Tuning a nanobody against a dinitrogenase cofactor biosynthesis domain

Target, a bacterial dinitrogenase iron-molybdenum cofactor biosynthesis domain-containing protein: MKIAVATTDKITVNEHFGRTENFSIFVITSDGPVKVEEVGVEPLSTGNKNHPFDKERFQSIAEALKGCERVYVTKIGERPAAELKKIGIEPVVSQGEISSIGPEI

Starting nanobody: QVQLQESGGGLVQPGGSLRLSCIASGRTESIYMVGWFRQVPGKERTFVSGINWEKGKTYYVNSVKGRFTISRDRAKNTVYLQMNSLKPEDTAVYYCAAKDDAGSWSYWGQGTQVTVSS

Predicted structure:
């Protein structure tokens, strides 16, 4: 099972889906997560709360997350969450250590 | 720099066994984890199993757990992957890789072919 984590410290889930410039990609094993990749992305959000949903940026992020079953973030908007679910990626709102992530939500 | 060299690949029947070896040389003190990845043509390289170099904690993906065993011999700078109960879906090029203390899989072997076929 592959998952993505929005993280700056590479130890915790600590970034908002729309603000992150990076995802750490892990394979979840029964022995714990193993990081296999870091993927840079253009943030979905420009910091302007009135900015409409950027479908092209979302598609670029979705391609970077291809093969992931879940994405762990501290926060995510309703529209991006719905779009992730349409492509088979479950957004998980979480805060805490990546080492605690297991096969079940 | 770390150099990795795999050996032990080959052709085997379903249900058979192979043991892969990975010898590390160079500045091996920087190694944090050694692991095995595999790649089927046309697909991305995927993680199979790993071992923390110093602590010895092992990691397996579910598809190989119970069939494959990773181990290390620190005196010989060697990591082994014992592969039992091999299936046709285990057919791939197997790469040894090492993760440095910066957390990146920075060192890769050339790969060894494993073919499981009647």
């Amino acid at each position: 099972m592959k998952i993505a984590v929005a993280t700056t410290d590479k130890i915790t889930v600590n970034e908002h889906f729309g603000r992150t410039e990076n995802f750490s990609i892990f394979v979840i094993t029964s022995d714990g997560p193993v990081k296999v990749e870091e993927v840079g992305v253009e943030p979905l959000s420009t910091g302007n709360k009135n900015h409409p949903f950027d479908k092209e940026r979302f598609q670029s992020i979705a391609e970077a997350l291809k093969g992931c079953e879940r994405v762990y973030v501290t926060k995510i908007g309703e529209r991006p969450a719905a779009e992730l679910k349409k492509i088979g990626i479950e957004p998980v709102v979480s805060q805490g250590e990546i080492s605690s992530i297991g096969p079940e939500i | 720099q770390v150099q990795l060299q795999e050996s032990g690949g080959g052709l085997v029947q379903p249900g058979g066994s192979l043991r892969l070896s990975c010898i590390a040389s160079g500045r091996t003190e920087s190694i944090y984890m050694v692991g095995w990845f595999r790649q089927v043509p046309g697909k991305e390289r995927t993680f199979v199993s790993g071992i923390n170099w110093e602590k010895g904690k092992t990691y397996y993906v579910n598809s190989v757990k119970g069939r494959f065993t990773i181990s290390r011999d620190r005196a010989k700078n060697t990591v082994y992957l014992q592969m039992n109960s091999l299936k046709p879906e285990d057919t791939a090029v197997y790469y040894c890789a090492a993760k440095d203390d910066a957390g990146s899989w920075s060192y890769w072997g050339q790969g060894t072919q494993v073919t499981v076929s009647s």

The site lay on target strands bearing Val27 and Pro33 through Glu38, and on loops spanning Asp9 to Ile11 and Thr29 to Gly32. Nanobody framework residues Phe37 and Phe47 covered the strands' valines, while CDR2 and nearby framework held target Asp31. Numbering is sequential along each chain, not by an antibody scheme. Nothing here was made or assayed; all structures and binding effects were computed.

The first candidate carried K99Q in CDR3, where Lys99 only grazed target Lys35. Per the model, the swap probably raised affinity, making this the current lead. Gln99 hydrogen-bonded to the Lys35 backbone, and removing a positive charge near that lysine may also have helped.

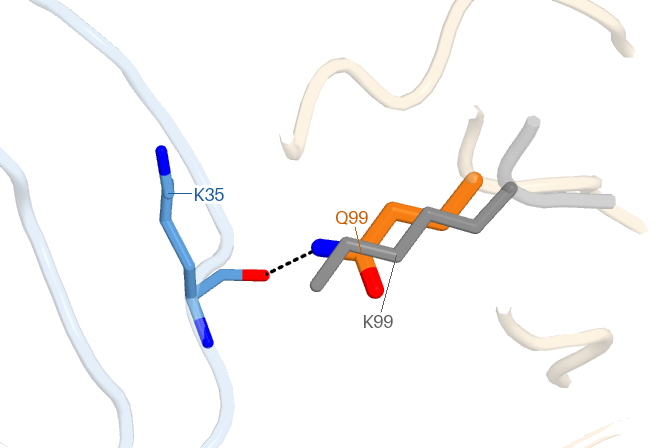
K99Q beside target Lys35, with the old side chain gray, the new one orange and the target blue. These views use one predicted model apiece and draw its polar contacts as dashes; the description keeps to bonds found in a majority of the models.

Next came Q99W and G103E in CDR3, replacing the hydrogen-bonding glutamine and a glycine that brushed target Lys35. The pair was predicted to weaken the interaction greatly relative to the current lead. No reliable pose emerged. Tryptophan may have been too bulky to replace glutamine, though the swaps were not separated.

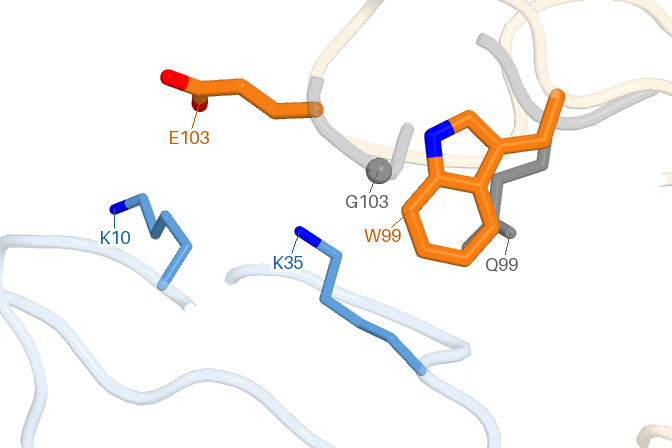
Q99W and G103E with target Lys10 and Lys35.

Another candidate combined D100E, A102L, G103E and W105F in CDR3. Asp100 had no stable contact, Ala102 skimmed target Lys10 and Lys35, and Gly103 skimmed Lys35. Trp105 bonded to the target's Lys35 backbone and lay against Val36. Predicted engagement intensified, and all four swaps entered the current lead. Leu102 nestled against target Lys10 and Ile11 and made a backbone hydrogen bond to Lys35, while Glu103 formed a salt bridge with Lys10. Phe105 kept only the Val36 contact, Glu100 stayed free, and binder Ser104 gained a bond to the target's Glu38 backbone. Added packing and charge pairing plausibly drove the gain, which made tryptophan the likelier culprit in the preceding candidate.

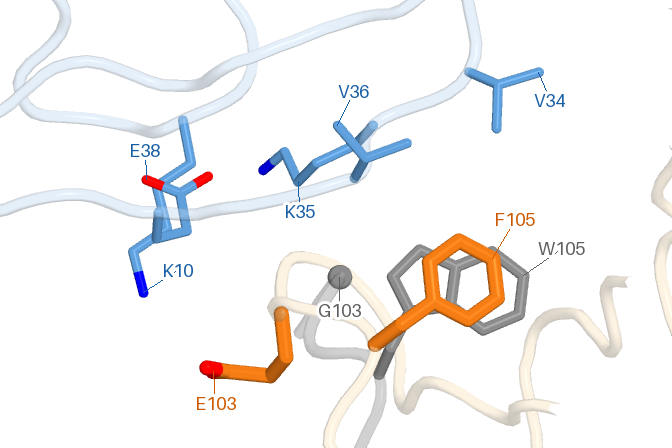
W105F and G103E with target Lys10, Val34, Lys35, Val36 and Glu38.

S104M replaced the CDR3 serine bonded to the target's Glu38 backbone. In the modelled complex, the variant bound about as favorably as the current lead, and it was not kept. Met104 rested on target Glu37 and Glu38, while binder Phe105 shifted from target Val36 to Val34. The new packing apparently just offset the lost bond.

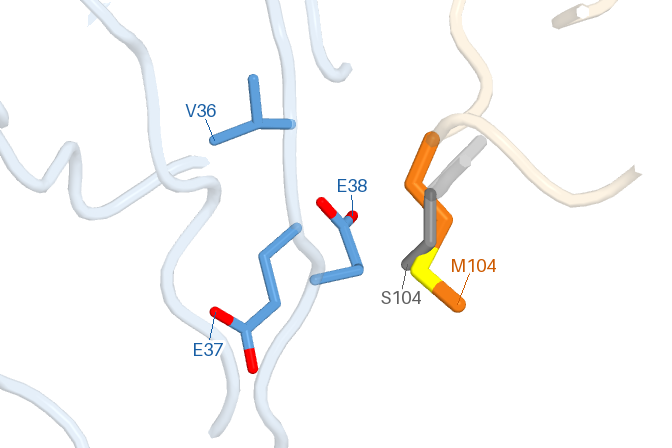
S104M with target Val36, Glu37 and Glu38.

T58R, L102F, E103Y and F105W came together. Thr58 in CDR2 grazed target Asp31, Leu102 contacted Lys10, Ile11 and Lys35, Glu103 paired with Lys10, and Phe105 covered Val36. The predicted effect was much weaker binding than the current lead's. Arg58 still only grazed Asp31. Phe102 kept the Lys35 bond but lost its packing, Tyr103 leaned on both lysines and made a backbone bond to Lys35, and Trp105 recovered its original contacts. Binder Glu44 paired with target Lys2, but the Lys10 salt bridge and Ser104's bond vanished. Those losses, with the leucine's packing, probably outweighed the gains.

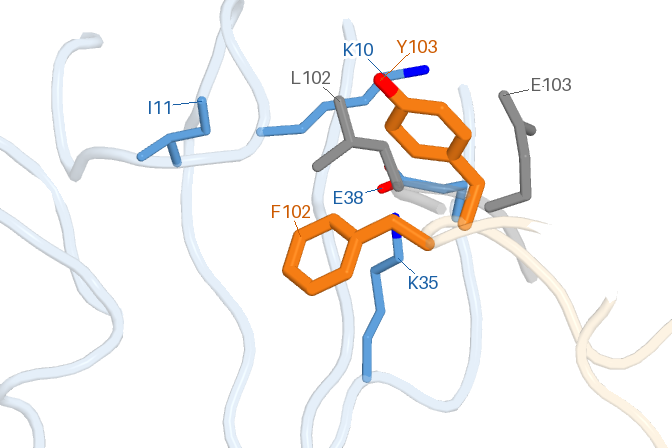
L102F and E103Y with target Lys10, Ile11, Lys35 and Glu38.

L102W and F105A altered the leucine against target Lys10 and Ile11 and the ring over Val36. According to the model, affinity probably fell far below the current lead's. The binder had no dependable placement. One swap may have crowded the interface while the other uncovered a hydrophobic patch.

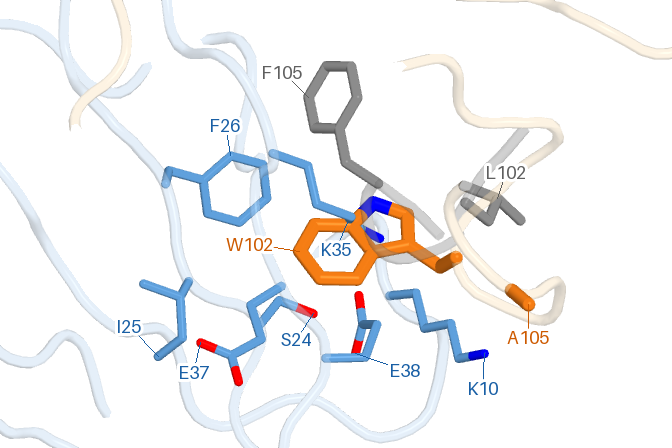
L102W and F105A laid onto the earlier pose, near target Lys10, Ile25, Lys35 and Glu37.

M33R, Y59R, L102W and S104F spanned all three CDRs. Binder Met33 brushed target Val34, Tyr59 lay across Asp31, Gly32 and Val34, Leu102 met Lys10 and Ile11, and Ser104 bonded to Glu38. The set was predicted to weaken the interaction severely, so the current lead stood. Without a trustworthy pose the cause was unclear, although charge beside Val34 and bulk in CDR3 were both suspects.

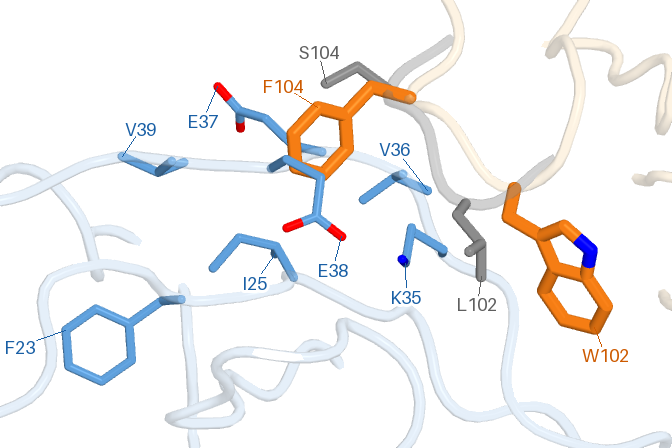
L102W and S104F laid onto the earlier pose, near target Phe23, Ile25 and Lys35 through Val39.

T58D and S104T changed the threonine skimming target Asp31 and the serine bonded to Glu38. Computed engagement waned sharply against the current lead. Asp58 made no lasting contact, Thr104 only brushed target Lys35 through Glu37, and binder Phe105 picked up Val34. The serine's bond seemingly went without compensation, and Asp31 may have repelled the new acid.

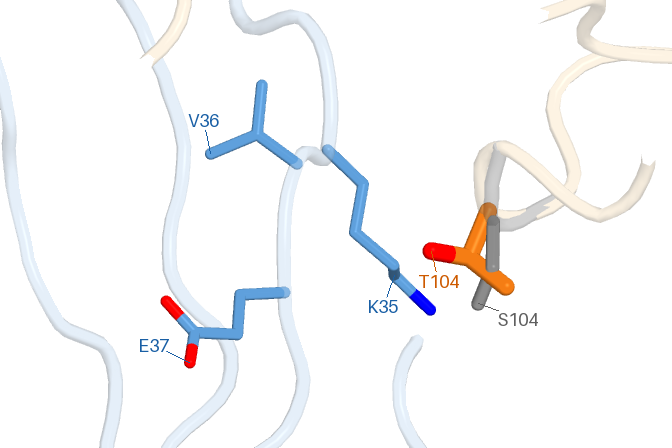
S104T with target Lys35, Val36 and Glu37, the old binder laid onto the new pose.

Y59E and S104A replaced the CDR2 ring across target Asp31, Gly32 and Val34 and the hydroxyl bonded to Glu38. In the model, this variant bound far less favorably than the current lead. Its position was uncertain. Glutamate would bring like charge toward Asp31, and alanine would offer little in place of a hydrogen bond.

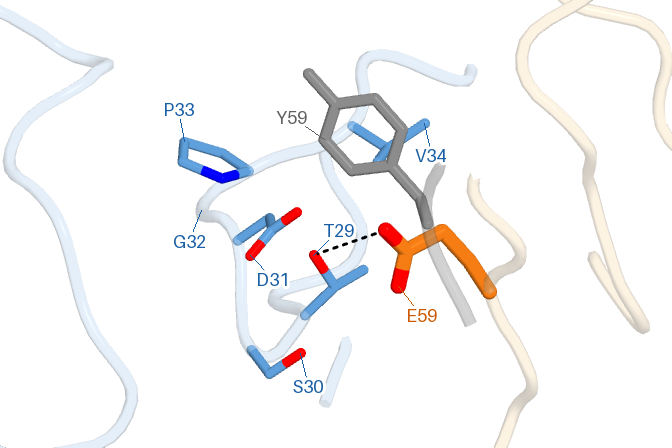
Y59E with target Thr29 through Val34.

L102F and S104V again changed the leucine on target Lys10 and Ile11 and the serine at Glu38. The expected result was weaker binding than the current lead's. Phe102 hardly reached target Lys35, whereas Val104 settled against Val36, Glu37 and Glu38, and Phe105 moved from Val36 to Val34. Losing the leucine's packing and backbone bond was the likelier cost.

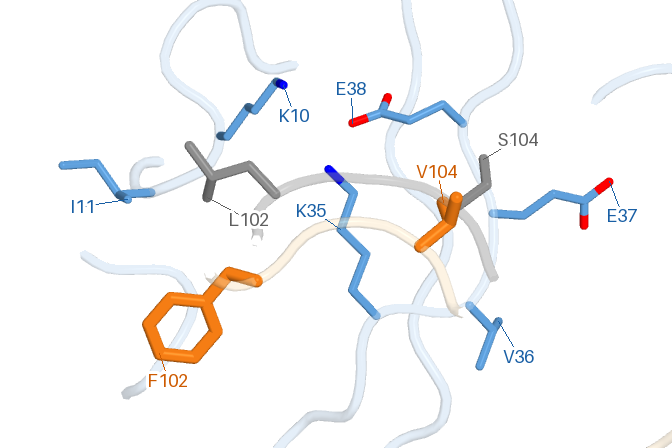
L102F and S104V with target Lys10, Ile11 and Lys35 through Glu38.

Y59I and S104N exchanged the tyrosine over target Asp31, Gly32 and Val34 and the serine at Glu38. Per the model, they probably left affinity far below the current lead's. No convincing complex formed. Isoleucine, though hydrophobic, may have lacked the flat face needed to cover that loop.

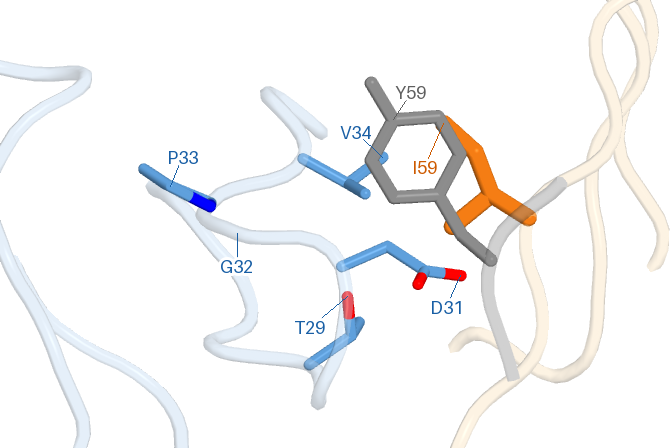
Y59I with target Thr29 and Asp31 through Val34.

Y59K alone replaced that same ring on target Asp31, Gly32 and Val34. The swap was predicted to weaken the interaction greatly, leaving the current lead in place. The pose was unreliable. Even a charge complementary to Asp31 apparently could not substitute for aromatic packing.

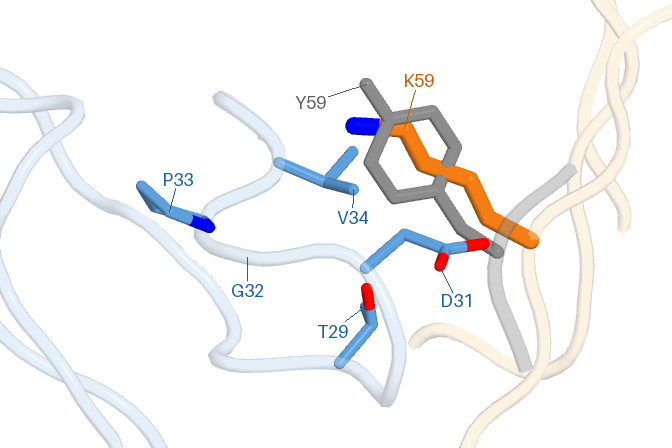
Y59K with target Thr29 and Asp31 through Val34.

N52R and S104V changed a CDR2 asparagine with no stable contact and the serine bonded to target Glu38. Predicted engagement intensified, and both swaps joined the current lead. Val104 again lay along target Val36, Glu37 and Glu38, with Phe105 moving from Val36 to Val34. Valine's compact, nonpolar branch may have suited the strand, this time with Leu102 intact. Arg52 made no lasting contact, so any contribution from it was unexplained, and neither swap could claim sole credit.

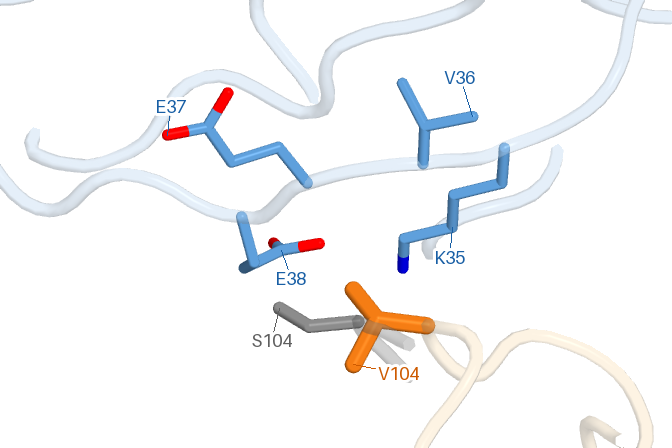
S104V with target Lys35 through Glu38.

Q99T and L102I changed two residues bonded to target Lys35, the leucine also touching Lys10 and Ile11. In the computed complex, the variant bound far less favorably than the current lead. Neither new residue held a contact. Threonine was probably too short, and isoleucine's branch near the backbone may have distorted the loop.

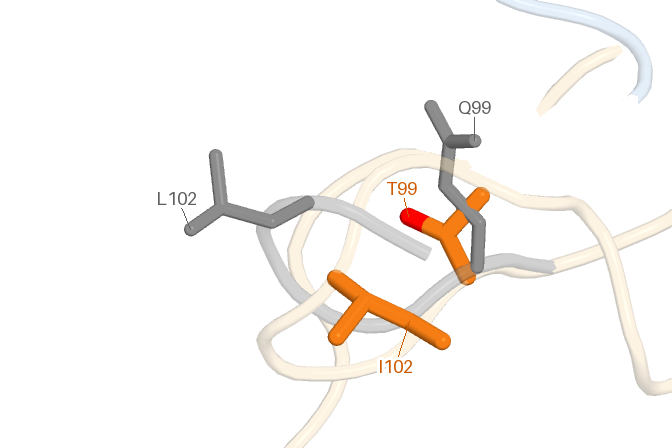
Q99T and L102I with the old binder laid onto the new pose and no target residue close enough to draw.

K57R and F105K replaced the CDR2 lysine bonded to the target's Asp31 backbone and the ring now on Val34. The predicted effect was far weaker binding than the current lead's. No credible pose was found. Arginine preserved the charge, so putting lysine against a hydrophobic valine seemed the more disruptive change.

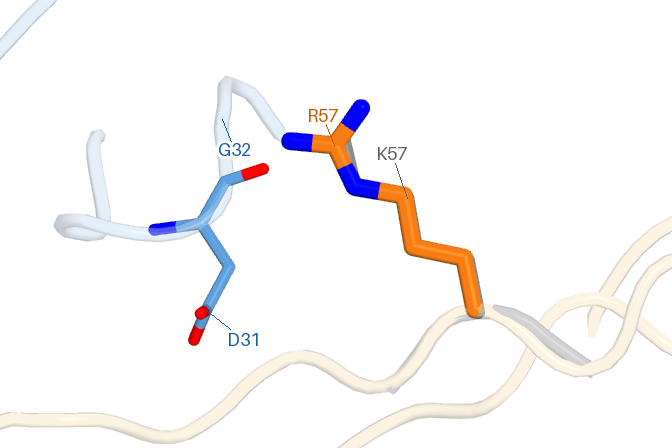
K57R laid onto the earlier pose, with target Asp31 and Gly32.

Y59K was then applied to the lead bearing Arg52 and Val104, where Tyr59 still covered target Asp31, Gly32 and Val34. Per the model, it probably lowered affinity steeply. Lys59 touched target Thr29, Asp31 and Val34 and bonded to the Pro33 backbone, but binder Lys57 and Tyr60 lost their hydrogen bonds to Asp31. The tyrosine may therefore have helped position its neighbors.

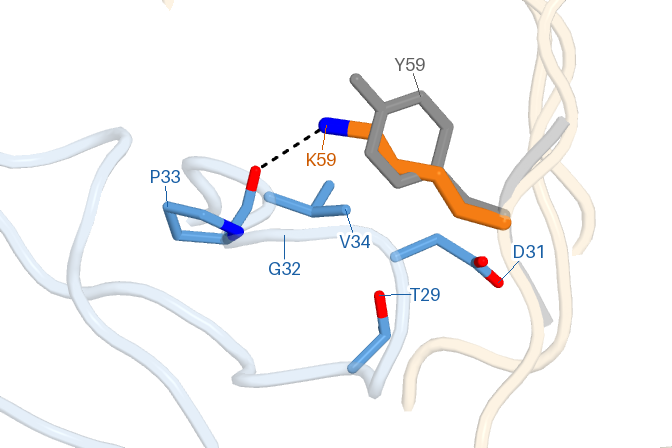
Y59K with target Thr29 and Asp31 through Val34.

The best design carried N52R, K99Q, D100E, A102L, G103E, S104V and W105F. It had a confidently modelled interface and was predicted to bind far better than the start.

Final nanobody: QVQLQESGGGLVQPGGSLRLSCIASGRTESIYMVGWFRQVPGKERTFVSGIRWEKGKTYYVNSVKGRFTISRDRAKNTVYLQMNSLKPEDTAVYYCAAQEDLEVFSYWGQGTQVTVSS

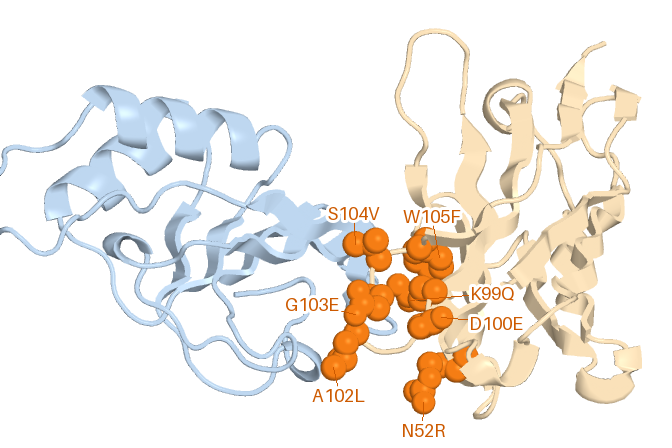
The final complex, target pale blue and binder pale orange, with side chains changed from the start as orange spheres.

The predictions favored a binder that covered the target's valines and held the loops on either side. Binder Phe37, Phe47 and Phe105 supplied rings for target Val27, Val34 and Val36. Tyr59 lay over the target's Asp31 loop, with Lys57, Tyr60 and Lys65 providing polar contacts. In CDR3, the preferred set was glutamine at 99 for the target's Lys35 backbone, leucine at 102 against Lys10 and Ile11, glutamate at 103 opposite Lys10, and valine at 104 along Val36 through Glu38.

The clearest predicted liability was losing Tyr59. Candidates with aromatics or isoleucine at 102, tryptophan or threonine at 99, or alanine or lysine at 105 also fared poorly, though always alongside other swaps.